Designing a minibinder for a Trichinella FLYWCH domain

A site made of short strands and loops asks two things of a binder: it must cover exposed greasy side chains, and it must offer hydrogen bonds to the polar groups it shields from water. That was the problem facing a 74-residue helical minibinder on a FLYWCH-type domain-containing protein from Trichinella. All structures here, and all gains, losses and ties, were computed rather than measured.

Target sequence: MAADLHLVLNNRNNYNLVYEGRVHLLRHTNFEDKQWVCQRVRSGCRGTVYTNLEVNTVLRTAPHAVTCTADDYILYKMEKKNTL

Starting binder: SPMSLEELREYFERMRELYRQGGPENRRRLRRLQEELKRRAEEEGFSPAIQELYNRLWSLGPNRALDELDREQQ

Predicted complex (target, then binder):
Amino acid sequence: MAADLHLVLNNRNNYNLVYEGRVHLLRHTNFEDKQWVCQRVRSGCRGTVYTNLEVNTVLRTAPHAVTCTADDYILYKMEKKNTL
Amino acid sequence: SPMSLEELREYFERMRELYRQGGPENRRRLRRLQEELKRRAEEEGFSPAIQELYNRLWSLGPNRALDELDREQQ
């Protein structure tokens, strides 16, 4: 099944990754991959997504905290908020 | 002196070329080019507008990064 990865501009004009109903922030880019960490990392969520450089393939993941609930409407909410 | 938009574009063009060619040697060259760009960006800096663009480019893949740069061209 193809990965459903979305890069969405945030309110600071940077891209965040939306994957499986959660927002991730870019932590690191190296020559092989990108590491994306859950936006709730400061609240203790260790959810992580590793993608290829083009951000069209998921290479591996680490699970989100149990309290970090997926939001199936997250893309809709972000698109409405960031439409200009 | 700050890095120019032209210099930044040249780095991303070369990085895209290395990425598309692939293979172990080009992956090593890509790594070294990325490290060089990051070092120069920290040492020389950018104007505020170019700094914001530079930060965004790292979230994009090599192909989309050049499209973003083309939209920002002066």

At the start, the binder's second helix lay against target Thr29, Phe31 and Glu32. Its third helix and the following loop reached target Asn14, Tyr15, Lys34, Leu53 and Glu54. At each step a script edited the best binder so far, called the working design.

The first step changed binder Gln34 to Glu and Glu68 to Val, and the complex was predicted to be far less stable. Gln34, in the second helix, had rested on target Phe31 and hydrogen-bonded to its backbone, while Glu68 only grazed target Tyr15. Glutamate lacks glutamine's donor group, which may have mattered, but the variant had no reliable pose to inspect. Both edits were dropped.

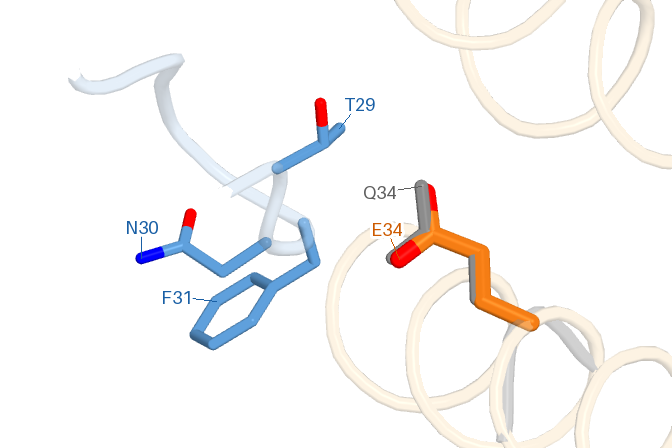
Gln34 to Glu, overlaid on the earlier pose, with the old side chain gray, the new one orange, and target Thr29, Asn30 and Phe31 blue. Here and below, any dashes link polar atoms that lie close in one sampled model; only those that persist from model to model count as bonds in the text.

Given Asn55 to Leu and Leu60 to Lys, the next variant was expected to bind far less well than the working design. Binder Asn55 had hardly reached the target, but Leu60, in the loop, lay against target Tyr15. A charge at that hydrophobic contact was a plausible cost, although no bound arrangement could be trusted.

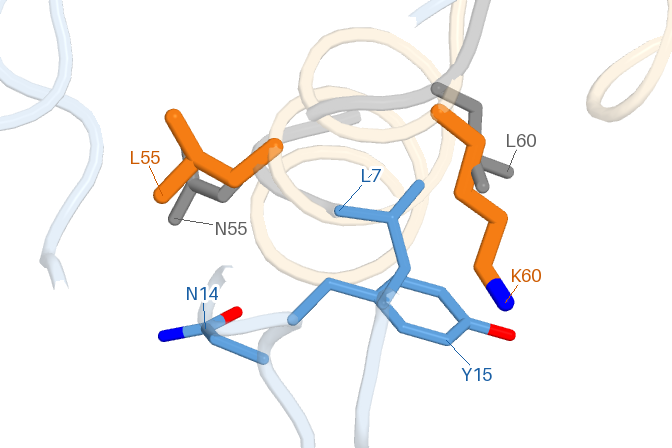
Leu60 to Lys and Asn55 to Leu, overlaid on the earlier pose near target Leu7, Asn14 and Tyr15.

With Arg31 to Met and Glu68 to Arg applied, predicted binding was reduced. Binder Arg31 had leaned on target Phe31, and the other edit reversed a charge on the fourth helix near target Tyr15. The pose became uncertain, and neither edit could be singled out.

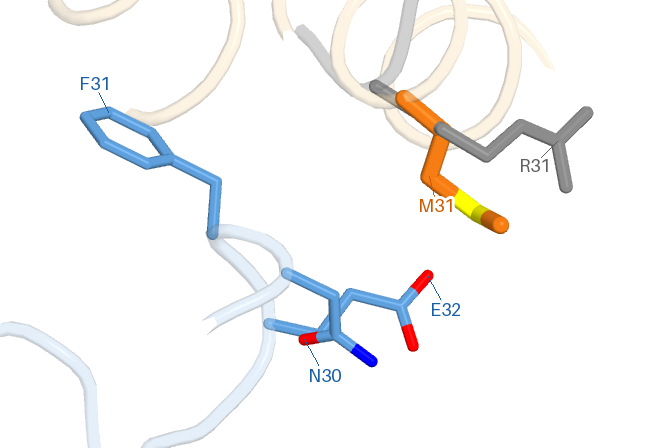
Arg31 to Met beside target Asn30, Phe31 and Glu32.

In silico, Glu52 to Ala and Asn63 to Val left affinity about the same. Binder position 52 had no steady contact either way. Val63 lost asparagine's side-chain hydrogen bond to target Glu54 but kept the backbone bond and packing, while neighbouring contacts shuffled. That side-chain bond thus seemed dispensable. The starting binder remained the working design.

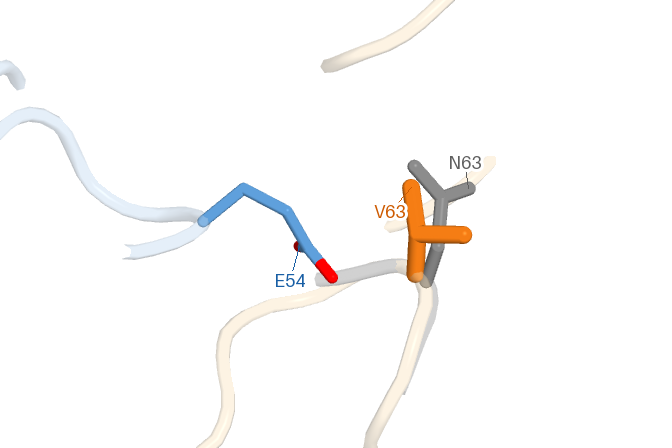
Asn63 to Val beside target Glu54.

Following Arg27 to Ile and Ser59 to Val, the modelled complex was much less stable. Binder Arg27 had formed a salt bridge with target Glu32, and Ser59 had sat against target Tyr15. Either the lost charge or crowding by a branched valine could explain why no convincing pose emerged.

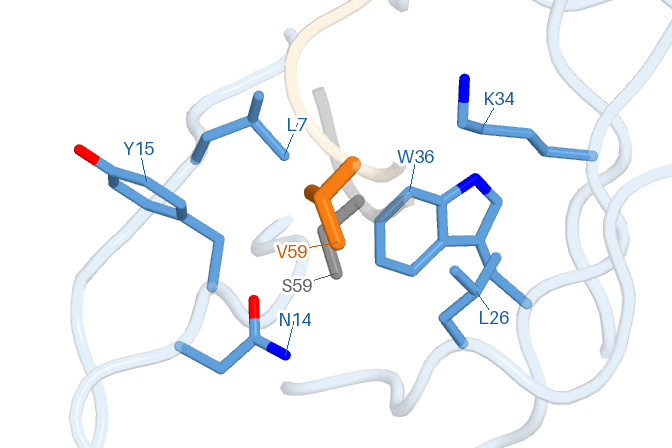
Ser59 to Val among target residues including Tyr15, Lys34 and Trp36.

Given Gln34 to Phe and Glu52 to Asn, the variant was expected to surpass the working design in binding. Binder Phe34 gave up glutamine's hydrogen bond but spread its ring across target Thr29, Asn30 and Phe31. On the third helix, Asn52 bonded to the backbone of target Arg12, where glutamate had made no lasting contact. Together these gains apparently outweighed losses elsewhere, including binder Arg64's salt bridge to target Glu54. Both edits were carried forward.

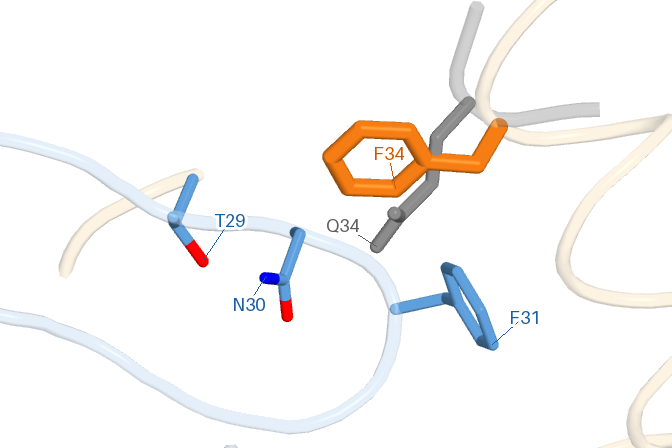
Gln34 to Phe beside target Thr29, Asn30 and Phe31.

With Gly61 to Val and Asn63 to Lys, computed binding fell sharply, and no dependable pose remained. Both sat in the binder loop, Gly61 skimming target Lys34, Leu53 and Glu54, and Asn63 bonding to that glutamate. Glycine allows backbone angles that valine resists, so the loop may have lost its shape.

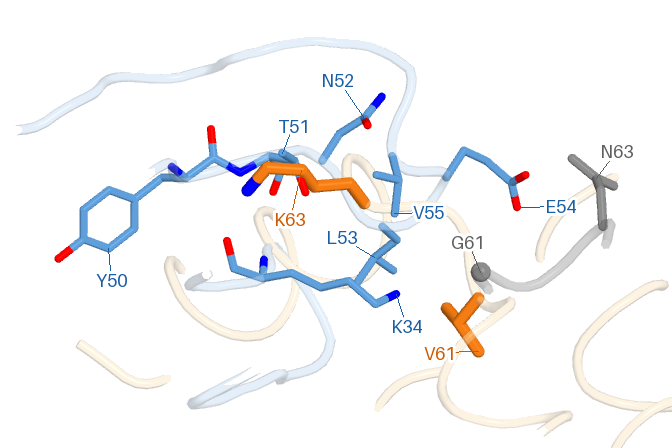
Gly61 to Val and Asn63 to Lys, overlaid on the earlier pose near target Lys34, Leu53 and Glu54.

Leu5 to Glu and Arg31 to Lys raised the calculated affinity, and both were kept. Binder position 5 made no steady contact, and Lys31 rested on target Phe31 as arginine had. Elsewhere, binder Asn52 and Ser59 gained hydrogen bonds to target Asn13 and Lys34, respectively, while some packing was lost. Contacts at the edited positions did not explain the gain.

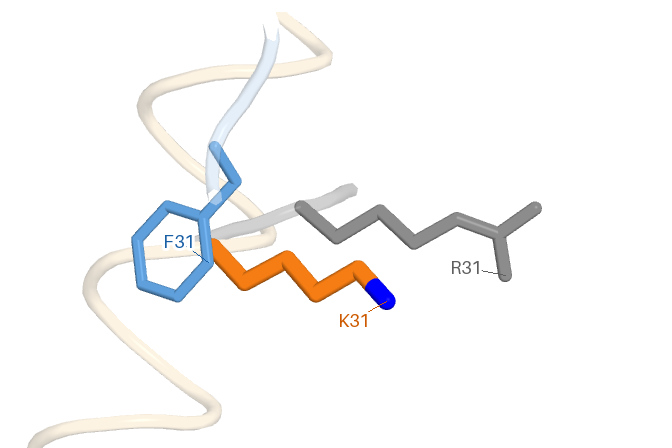
Arg31 to Lys beside target Phe31.

After Leu30 to Val and Phe34 to Ile, the complex was predicted to be far less stable. Both original residues had pressed on target Phe31 from the second helix. Their replacements were smaller and beta-branched, so they may have covered the ring poorly or unsettled the helix. The variant could not be placed reliably.

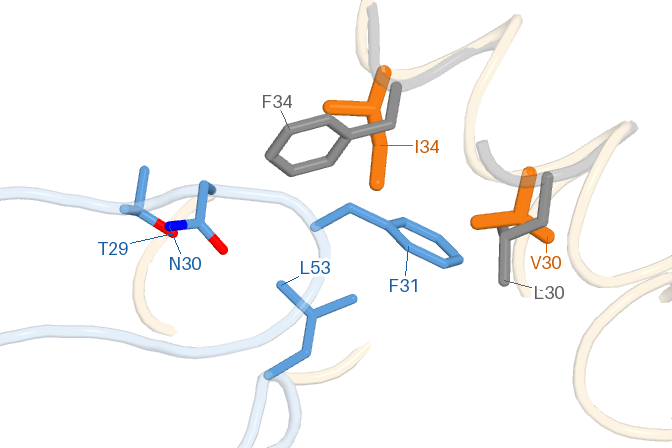
Phe34 to Ile and Leu30 to Val, overlaid on the earlier pose near target Thr29, Asn30, Phe31 and Leu53.

A variant with Lys31 to Tyr and Arg64 to Lys was expected to fall far short of the working design. Binder Lys31 had touched target Phe31, and Arg64 had bonded to the backbone of target Glu54 and Val55. Lysine cannot reproduce arginine's broad array of donors, but without a credible pose the bulky tyrosine was equally suspect.

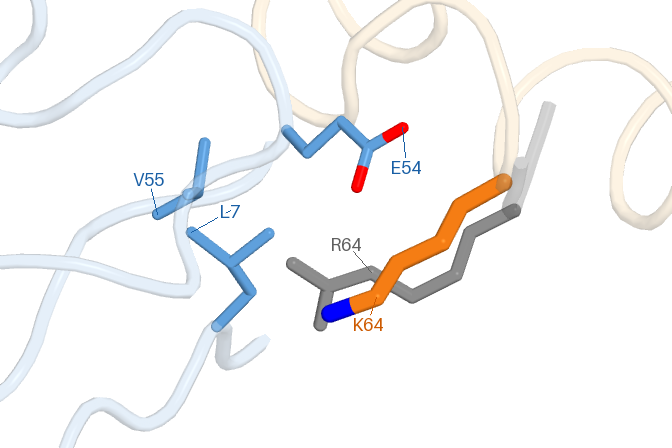
Arg64 to Lys near target Leu7, Glu54 and Val55.

With Tyr19 to Phe and Glu68 to Tyr applied, modelled binding was greatly reduced and the pose was unresolved. By now binder Tyr19, in the first helix, lay against target Glu54, and Glu68 hydrogen-bonded to target Tyr15. Removing a hydroxyl and a carboxylate may have left these polar neighbours poorly matched.

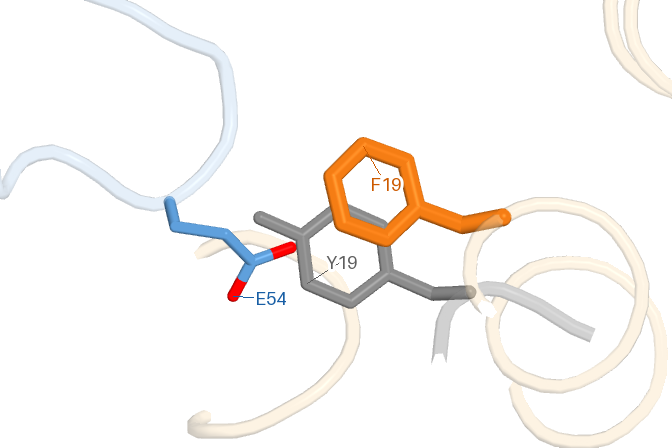
Tyr19 to Phe beside target Glu54.

In silico, Trp58 to Met and Asn63 to Ser raised predicted affinity. Binder Met58 kept the backbone bond to target Lys34 but lost tryptophan's packing on target Thr29. Ser63 held target Glu54 through both backbone and side chain. Smaller residues may have let this stretch settle more comfortably, and the pair joined the working design.

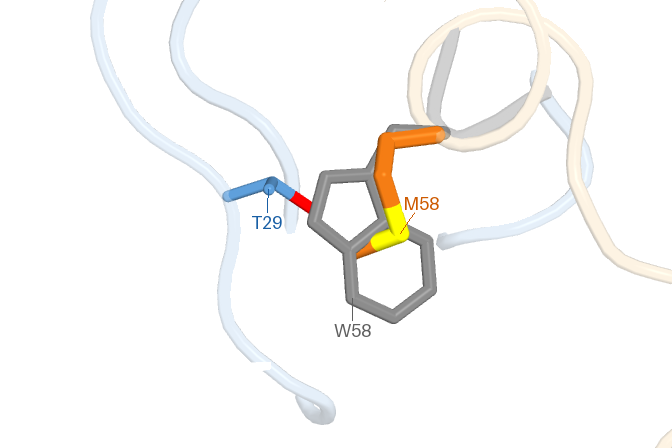
Trp58 to Met beside target Thr29.

Following Arg64 to Lys and Glu68 to Asp, the computed complex was less stable. Binder Lys64 lost the bonds to the backbone of target Glu54 and Val55, and Asp68 no longer held target Tyr15. Both edits preserved charge, which suggested that reach and hydrogen-bond geometry mattered here. New contacts elsewhere evidently did not compensate.

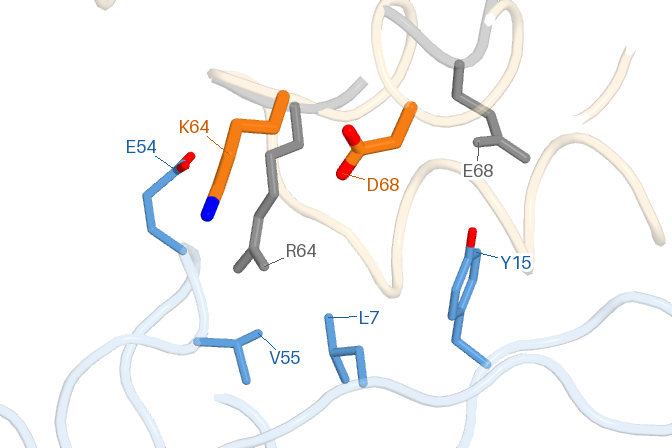
Arg64 to Lys and Glu68 to Asp near target Leu7, Tyr15, Glu54 and Val55.

Given Lys38 to Ala and Arg56 to Gln, the variant was expected to roughly equal the working design. Binder Ala38 lost a bond to the backbone of target Thr29, while Gln56 reproduced arginine's contacts with target Asn13 and Tyr15. Neither positive charge seemed essential, but the edits were not adopted.

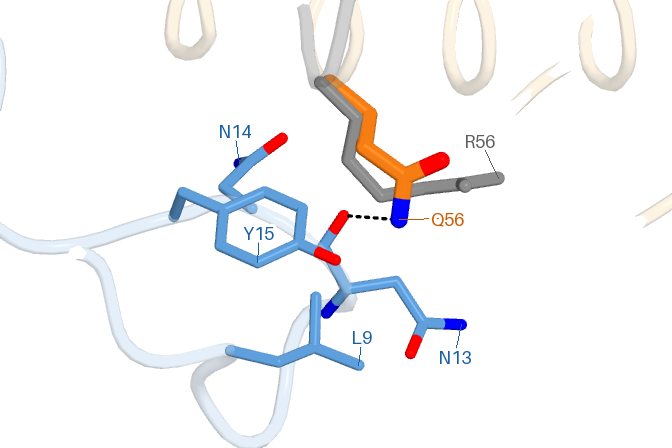
Arg56 to Gln near target Leu9, Asn13, Asn14 and Tyr15.

With Lys31 to Leu and Phe34 to Leu, predicted binding dropped steeply, leaving no trustworthy pose. Both binder residues had contacted target Phe31, and Phe34 also reached target Asn30 and Leu53. As with the earlier isoleucine, hydrophobicity alone appeared insufficient, though neither replacement of Phe34 was tried by itself.

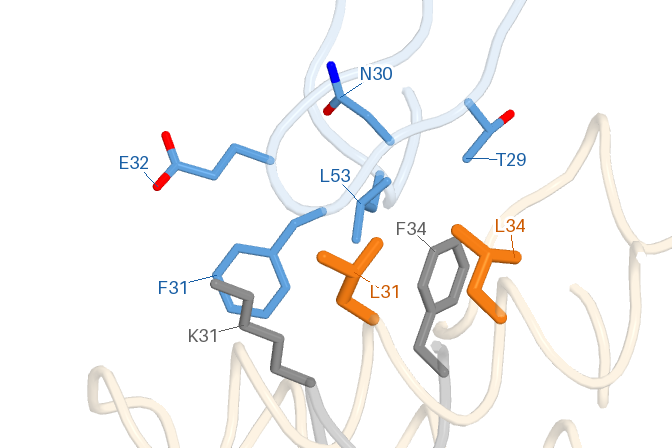
Phe34 to Leu and Lys31 to Leu near target Asn30, Phe31, Glu32 and Leu53.

Arg56 to Tyr and Leu60 to Phe greatly lowered the calculated affinity. Both binder positions had touched target Tyr15, and Arg56 also bonded to the backbone of target Asn13. Adding rigid rings at both may have crowded this patch, but the pose was too uncertain to tell.

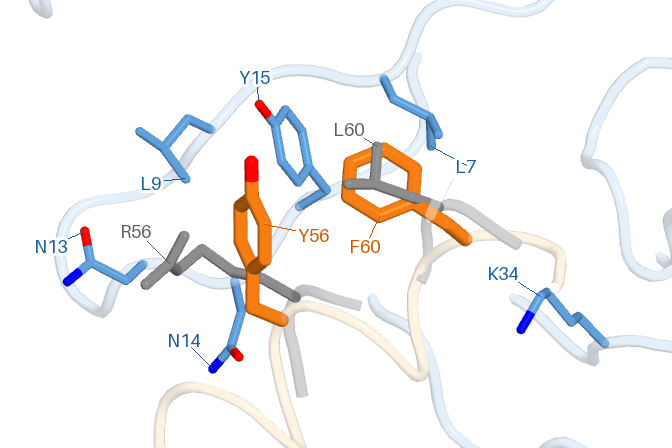
Leu60 to Phe and Arg56 to Tyr near target Leu7, Asn13 and Tyr15.

Following Met3 to Leu, Pro24 to Glu, Gly45 to Gln and Leu60 to Trp, the complex was predicted to be more stable. Of these, only Trp60 steadily touched the target, covering its Leu7 as well as Tyr15 and making a backbone bond to its Lys34. Binder Glu72 also engaged target Leu9 and Tyr15, while binder Arg56 and Arg64 lost bonds to the target backbone. The broad indole was a plausible contributor, though the other edits may have helped the fold. All four were kept.

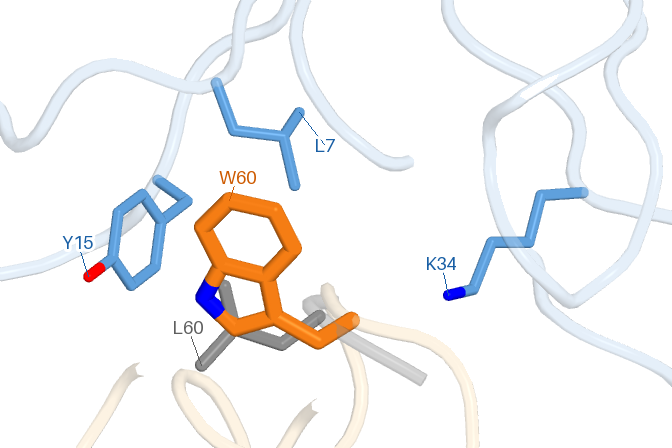
Leu60 to Trp beside target Leu7, Tyr15 and Lys34.

Given Lys31 to Arg, Asn52 to Glu, Met58 to Trp and Ser63 to Asn, the variant was expected to bind far more weakly than the working design. Each edit restored a starting residue. Binder Lys31 had by then gained a salt bridge to target Glu32, Asn52 bonded to target Arg12, Asn13 and Asn14, and Met58 and Ser63 held target Lys34 and Glu54. The loss of a reliable pose supported their value as a group, without ranking them.

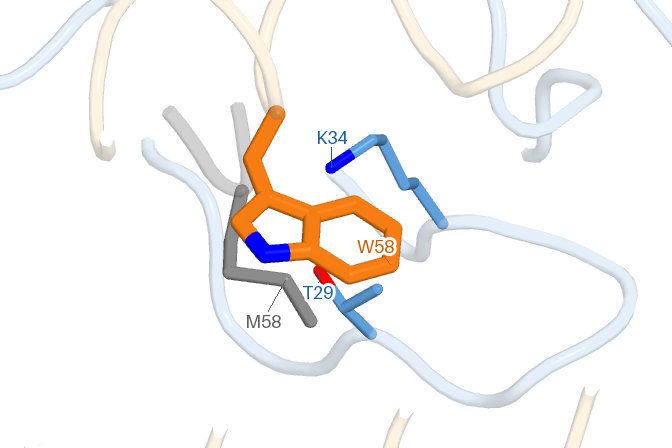
Met58 to Trp near target Thr29 and Lys34.

The best design overall was the one left by the step that introduced Trp60, and it was predicted to bind far better than the start.

Final binder: SPLSEEELREYFERMRELYRQGGEENRRRLKRLFEELKRRAEEEQFSPAIQNLYNRLMSWGPSRALDELDREQQ

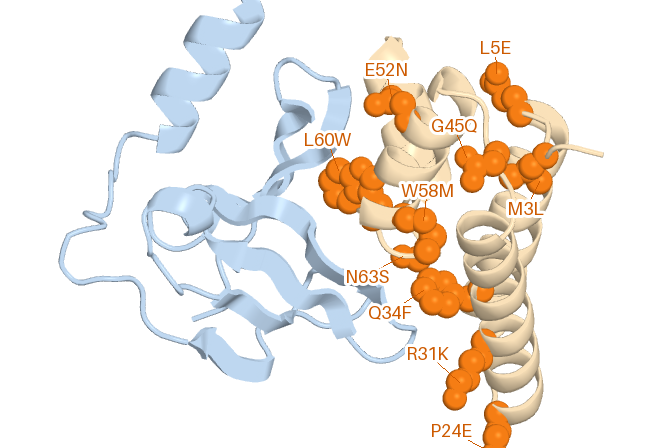
The final complex, with the target pale blue, the binder pale orange and side chains that differ from the start as orange spheres.

The predictions favored a binder that covers the target's exposed rings with broad aromatics: Phe34 against target Phe31, flanked by Leu30 and Lys31, and Trp60 across target Leu7 and Tyr15. Around these they favored well-placed polar groups, with a neutral amide at binder position 52 for target Arg12 through Asn14, and glutamate within reach of target Tyr15. Binder residues 58 to 60 held target Lys34 through their backbone, and the preferred version of this stretch had flexible Met58 and small residues at 59, 61 and 63.

The predictions disfavored variants with smaller aliphatics at binder position 34, lysine at 60 or 64, or valine at 59 or 61, while 38 and 56 tolerated alanine and glutamine. Because every edit came with others, these are preferences for combinations rather than rules for single residues.